# Nanobody swaps against a STAS domain-containing protein

Target, a STAS domain-containing protein: MTAAVVLAPVLDLRAAEPLKGELLAARGQALTLDGSAVERLGGLCLQLLLSAIRTWRADGQVLTFVNASEALTTQWSAFGASPSDLSAQDAPQ

Starting nanobody, numbered sequentially along its chain: QVQLQESGGGSVQPGGSLTLSCAASGYTDSIKVMGWFRQAPGKENEGVAAIFSIGGFTTYADSVKGRFTISRDNAKDTVYLRMNSLKPEDTAIYYCASASRGIAIPGAFDYWGQGTQVTVSS

Backbone model:
């Protein structure tokens, strides 16, 4: 089955270690990140997710965000990160 | 602390359908993901499908997409695998598994059922 993680509602400093662990455990394969539950996004978790996007791309694997909540999308943009990261597919076609 | 009991296995002709059930008991509040794995003779264990407690998000193996559907009855702590258009290649022991972490990968599943045999014979 395709690897998947459902992002926690509160992605603050305390969520960073668990999120990093989940991303590392899923590395080396396609991964889907479900963002439907996200209510808060902190800068450290943003950096982890941006790093994951770059890592999966460098690995030649697909990383896909699905169901991004309005809170996730809004706070992502408020940090100055590209909204296209949350809606774009990483894999070719 | 979590016990899983599969049911619904059996024999069917190619093109047939079966529905597997998995009942969870014990400390079921800890369950974040439930899923199905299968092991065919001489092959490695393969993740088939998983469903998340929160949001009901589902993920599938490419080999079963469009044919298999995972679903959950939260009131009964029960997960189902509806298998349609079965092929001989689907012959395997099917295992229910649960995870206390919110990640669906093979290594994250903590508790496993005893398995139920599915045989698809021509």
């Amino acid at each position: 089955m395709t690897a998947a993680v459902v992002l926690a509602p509160v992605l603050d400093l305390r969520a960073a270690e668990p999120l990093k662990g989940e991303l590392l455990a899923a590395r080396g394969q396609a991964l889907t990140l479900d963002g439907s539950a996200v209510e808060r996004l902190g800068g450290l978790c943003l950096q982890l997710l941006l790093s994951a996007i770059r890592t999966w791309r460098a690995d030649g694997q697909v990383l896909t965000f699905v169901n991004a909540s309005e809170a996730l999308t809004t706070q992502w943009s408020a940090f100055g990160a590209s909204p296209s990261d949350l809606s774009a597919q990483d894999a070719p076609q | 602390q979590v016990q899983l009991q599969e049911s619904g296995g059996g024999s069917v002709q190619p093109g047939g359908s079966l529905t597997l059930s998995c009942a969870a008991s014990g400390y079921t509040d800890s369950i974040k993901v439930m899923g199905w794995f299968r092991q065919a003779p001489g092959k490695e264990n393969e993740g088939v499908a998983a469903i998340f407690s929160i949001g009901g998000f589902t993920t599938y193996a490419d080999s079963v997409k469009g044919r298999f559907t995972i679903s959950r009855d939260n009131a009964k702590d029960t997960v189902y695998l509806r298998m349609n258009s079965l092929k001989p290649e689907d012959t395997a022991i099917y295992y229910c598994a649960s995870a206390s972490r919110g990640i669906a990968i093979p290594g994250a599943f903590d508790y496993w059922g005893q398995g139920t045999q599915v045989t698809v014979s021509s």

Every structure and outcome here is computed, and none is measured.

## A to M at position 104, I to Y at position 105

The binder bearing these CDR3 swaps is predicted to fall far below the running best, the starting design. Originally, binder A104 makes a backbone hydrogen bond with target A4, and I105 rests on target A3 and A25. The mutant has no reliable pose, so crowding by the larger side chains is only a guess.

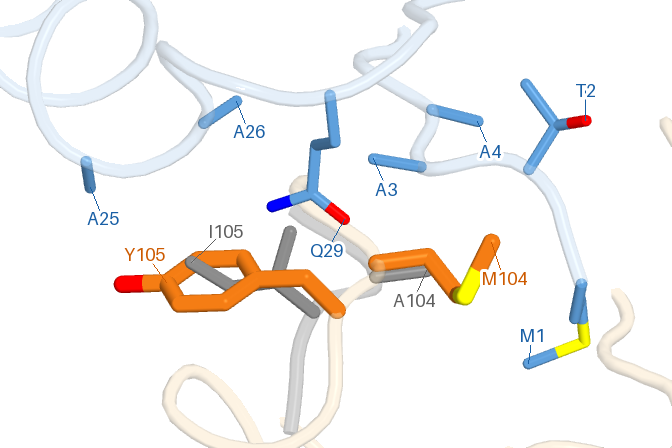
A to M at 104 and I to Y at 105 near target A3, A4 and A25, with old side chains gray, new ones orange and target residues blue. Dashes in these pictures mark polar contacts in a single prediction; some don't hold up in repeat predictions, and the text doesn't count them.

## T to D at position 59, G to A at position 102, I to P at position 105

Per the model, these swaps probably impair recognition severely. No convincing complex forms. Binder T59, in CDR2, normally touches target M1 and A4 and hydrogen-bonds to the backbone of target T2. A charge may suit that spot poorly, though the CDR3 swaps could equally be responsible.

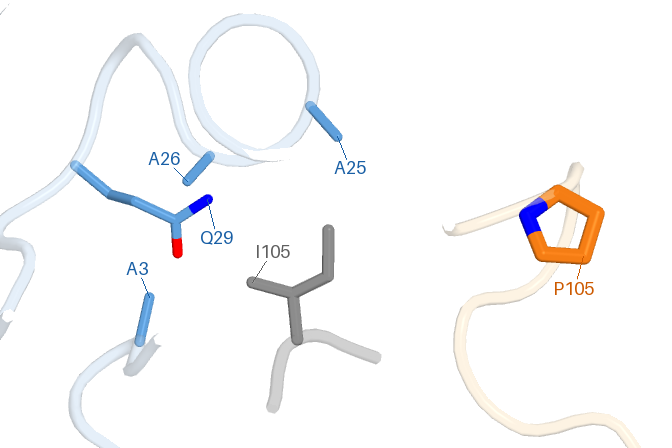
I to P at 105, overlaid on the earlier pose, near target A3 and A25.

## F to I at position 52, I to A at position 103, I to F at position 105

This trio likely disfavors complex formation. In CDR2, binder F52 covers target A4, V5 and V6, whereas I52 reaches only V6. Binder A103 gives up isoleucine's packing on target V5 and E22, and T59 leaves target A4. Binder F105 adds target A26, apparently too little to offset the thinner packing.

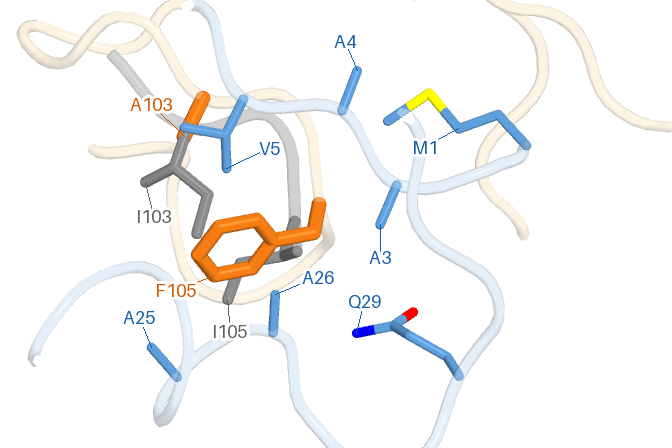
I to F at 105 and I to A at 103 near target A3, V5, A25 and A26.

## F to L at position 57, G to L at position 102, I to P at position 103

When it comes to these swaps, predicted binding gets much worse. The model cannot place the mutant with confidence. Binder F57, in CDR2, normally spans target A4, V6, T32, D34 and V66. Leucine may cover this strand surface less well, or proline may distort CDR3.

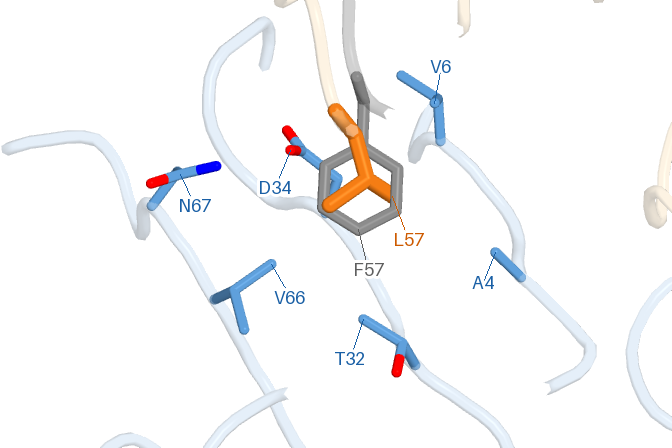
F to L at 57 near target A4, V6, T32, D34 and V66.

## F to N at position 52, F to R at position 57, T to F at position 59

The binder bearing these swaps greatly underperforms the running best in the model. No dependable pose emerges. Both CDR2 rings over target A4 and V6 give way to polar side chains, and binder position 59 loses its hydroxyl, plausibly undoing packing and hydrogen bonding together.

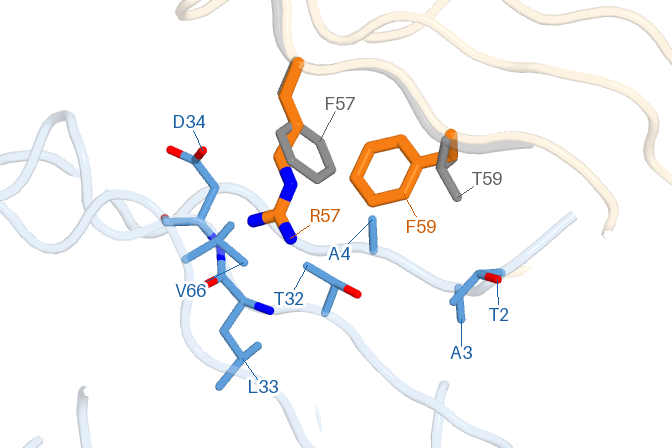
F to R at 57 and T to F at 59, overlaid on the earlier pose, near target T2, A4 and D34.

## A to S at position 104

Per the model, A to S at position 104 probably leaves recognition intact. Binder S104 keeps the backbone bond with target A4 and adds a hydroxyl bond to that same backbone. Meanwhile, binder Y60 loses its backbone bond with target T2, so the changes may cancel. The swap is not kept.

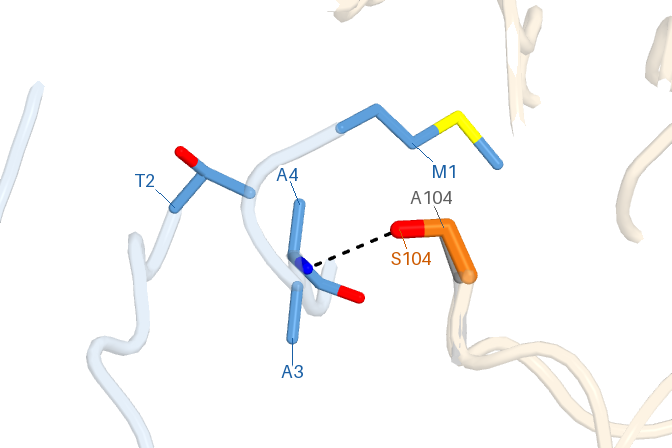
A to S at 104 near target T2, A3 and A4.

## D to S at position 29, I to L at position 103, A to S at position 104

This combination likely leaves complex formation about unchanged. Binder position 29, in CDR1, has no lasting target contact either way. Binder L103 keeps target V5 but loses E22, S104 repeats its trade of hydrogen bonds, and T59 slips off target A4. The starting design remains the running best.

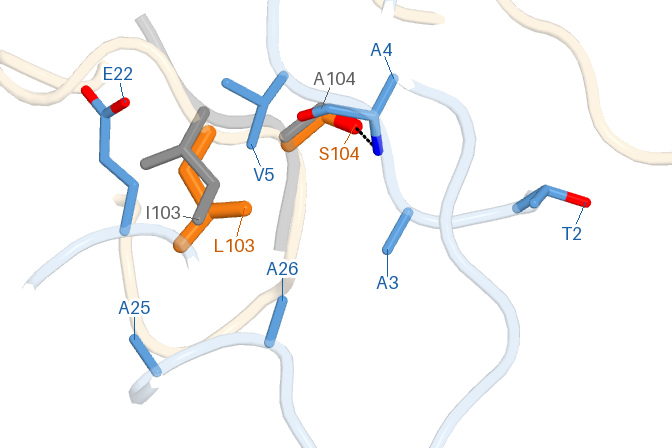
I to L at 103 and A to S at 104 near target A4, V5 and E22.

## F to Y at position 52, F to D at position 57, T to V at position 59

With these swaps, modelled binding gets far worse. The complex has no trustworthy pose. Binder D57 would put a negative charge near target D34, and V59 lacks the hydroxyl that bonds to target T2. Both are plausible causes, but neither is isolated.

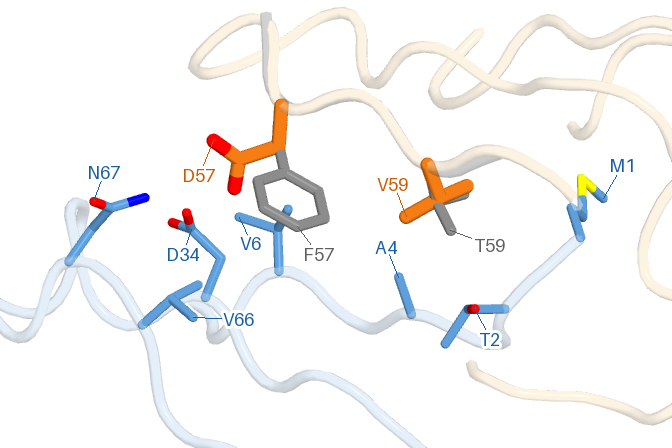
F to D at 57 and T to V at 59, overlaid on the earlier pose, near target T2, A4 and D34.

## F to Y at position 52, G to M at position 102

The binder bearing this pair is predicted to underperform the running best. Binder Y52 hydrogen-bonds to the backbone of target A4 but loses V5. Binder M102 leans on target V6, which glycine only grazes, and I103 gains target A26. However, binder F57 leaves target T32 and V66, and T59 leaves A4, suggesting that CDR2 sits less snugly.

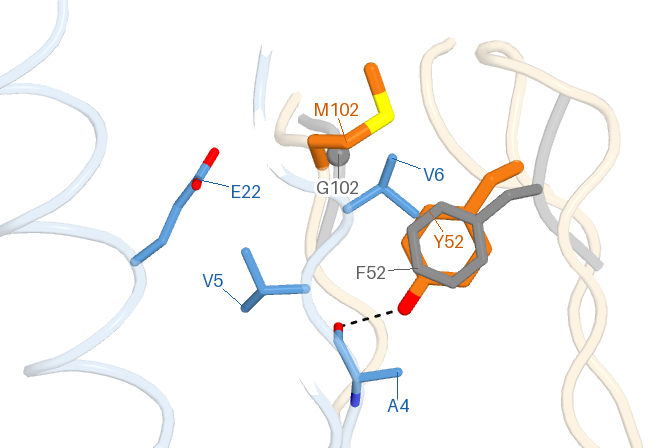
F to Y at 52 and G to M at 102 near target A4, V5, V6 and E22.

## G to I at position 102, A to M at position 104, I to F at position 105

Per the model, these swaps probably impair recognition sharply. All three add bulk where CDR3 meets the target's first strand and the helix carrying E22 and A25. With no credible pose, contacts cannot show which swap matters.

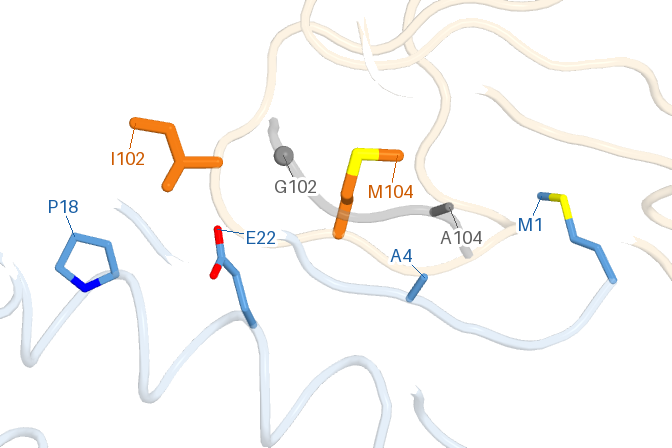
G to I at 102 and A to M at 104, overlaid on the earlier pose, near target M1, A4 and E22.

## T to L at position 59

T to L at position 59 likely disfavors complex formation. Binder L59 still touches target M1 and A4 but cannot hydrogen-bond to T2. Binder framework residues F37 and G47 release target M1, and F57 leaves A4, although I103 gains target A25 and A26. Threonine seems to help seat the target's N-terminus.

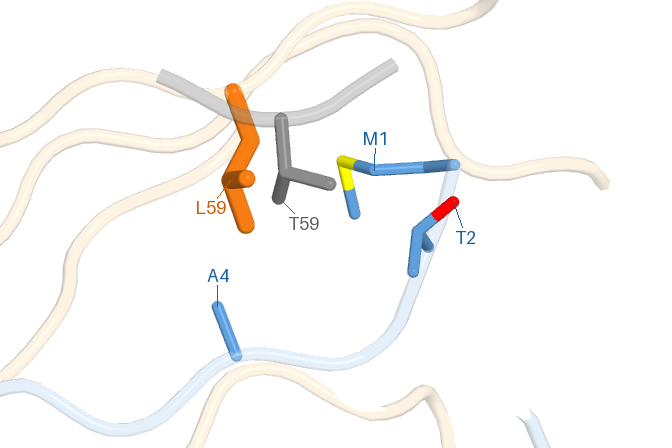
T to L at 59 near target M1, T2 and A4.

## T to M at position 59

For T to M at position 59, predicted binding gets worse. Binder M59 lies against target M1, T2 and A4, again without the hydrogen bond, and the surrounding gains and losses match those with leucine. More hydrophobic contact apparently cannot replace a small side chain with a hydroxyl.

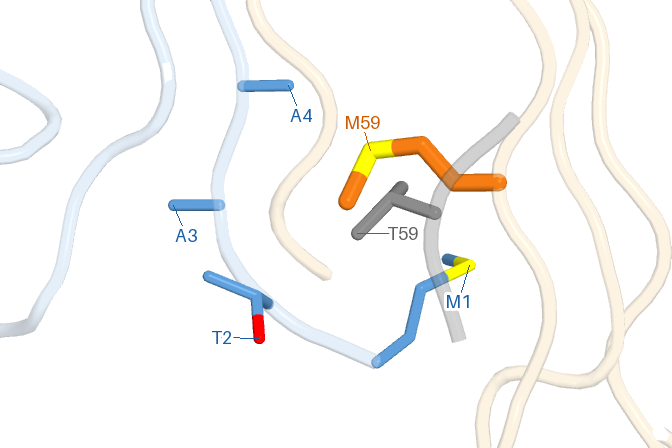
T to M at 59 near target M1, T2 and A4.

## F to Y at position 52, A to I at position 104, I to L at position 105

The binder bearing these swaps underperforms the running best in the model. Binder I104 keeps its backbone bond and adds packing on target M1 and A4, while L105 adds target A26. Yet binder Y52 retains only target V6, T59 leaves target A4, and Y60 loses its bond with target T2. The CDR3 gains seem to be outweighed.

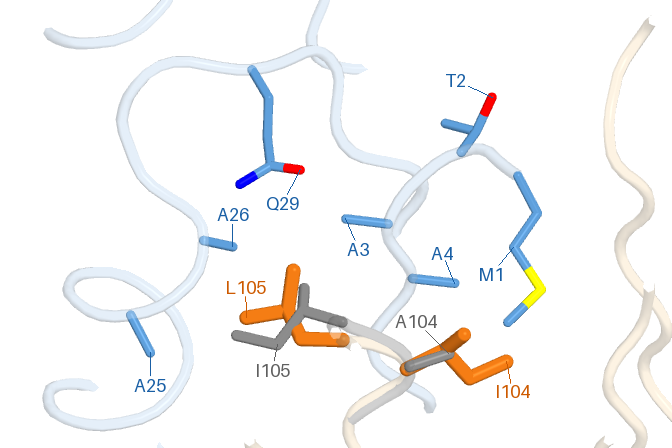
I to L at 105 and A to I at 104 near target M1, A4, A25 and A26.

## G to T at position 55, G to N at position 102

Per the model, this pair probably enhances recognition. Binder T55 gives a previously idle CDR2 position a hydrogen bond to target D34. Binder N102 rests on target V6 and pairs with its backbone, where glycine makes only glancing contact. Either new bond could explain the gain, and both swaps enter the running best.

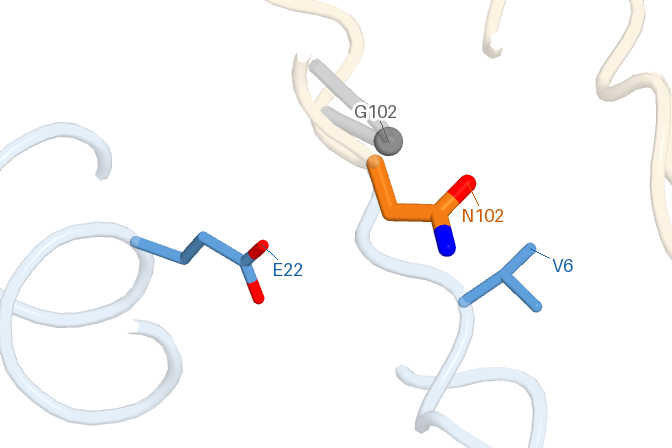
G to N at 102 near target V6 and E22.

## F to W at position 57, I to S at position 105, F to I at position 109

These swaps likely disfavor complex formation strongly. Binder W57 gains target V6 and a hydrogen bond to D34 but loses T32 and V66. Binder S105 trades hydrophobic packing for a bond to target Q29. Binder I109 and F37 both lose target M1, and the bonds from binder T55 and T59 disappear. New contacts from binder I54 and A61 apparently cannot compensate.

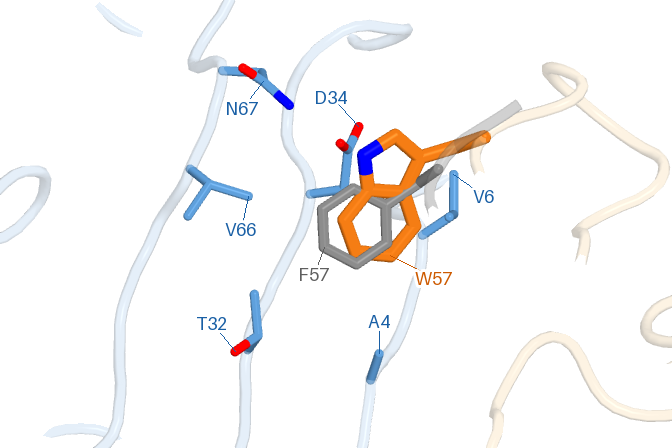
F to W at 57 near target A4, V6, T32, D34 and V66.

## I to V at position 103

With I to V at position 103, predicted binding gets better. Binder V103 keeps target V5 and E22, while I105 gains target A26. The shorter side chain may let CDR3 settle against the helix while preserving the packing that alanine loses. The swap joins the running best.

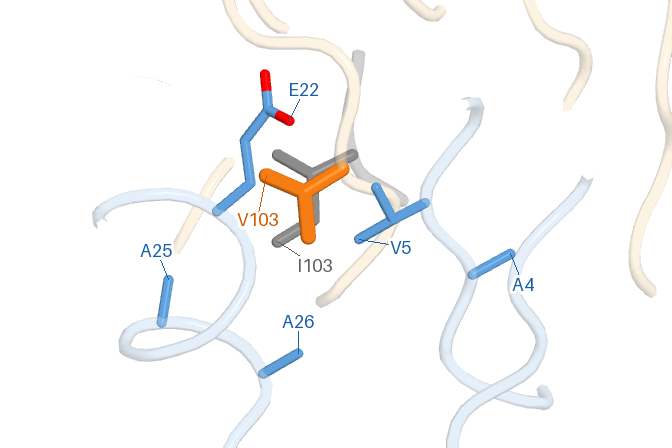
I to V at 103 near target V5, E22 and A26.

## S to L at position 53, I to L at position 54, I to V at position 105

The binder bearing these swaps is predicted to outperform the running best. Binder position 53 stays clear of the target, and L54 keeps target P9 but loses V6, where binder N102 packs again. Binder V105 covers target A3, A25 and A26, as isoleucine does. These contacts do not clearly explain the gain, and all three swaps are carried forward.

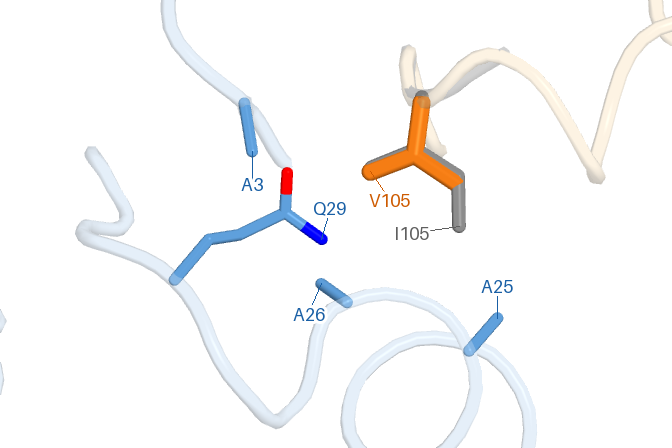
I to V at 105 near target A3, A25 and A26.

## What the predictions favor

The best design overall carries L53, L54, T55, N102, V103 and V105. It is predicted to bind far better than the start, with a confidently modelled interface.

Final nanobody: QVQLQESGGGSVQPGGSLTLSCAASGYTDSIKVMGWFRQAPGKENEGVAAIFLLTGFTTYADSVKGRFTISRDNAKDTVYLRMNSLKPEDTAIYYCASASRNVAVPGAFDYWGQGTQVTVSS

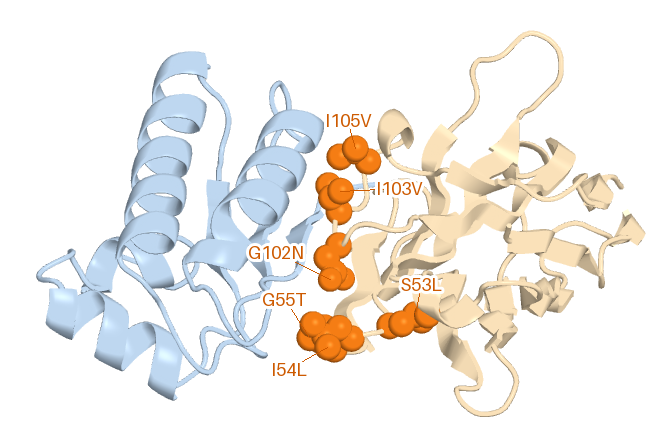
The final complex, with the target pale blue, the binder pale orange and side chains that differ from the start as orange spheres.

The predictions favor a binder that holds the target's N-terminal stretch, M1 to V6, through backbone hydrogen bonds and hydrophobic packing. Binder G47, Y60, A104 and N102 pair with the backbone of target M1, T2, A4 and V6, respectively, while binder F37, A50 and F109 surround target M1.

In CDR2, they favor phenylalanine at 52 and 57 over the target's strands, and threonine at 55 and 59 to bond with target D34 and T2. In CDR3, they favor asparagine at 102, alanine or serine at 104, and compact valines at 103 and 105 against the target's helix. Of the retained swaps, only valine at 103 is tested alone.

The clearest thing to avoid is a long hydrophobic side chain at binder position 59. Replacing either CDR2 phenylalanine or placing a large hydrophobic residue at 102 or 104 also accompanies poorer predictions, though only in combined mutants. New contacts tend not to pay when the hold on target M1, T2 and A4 loosens.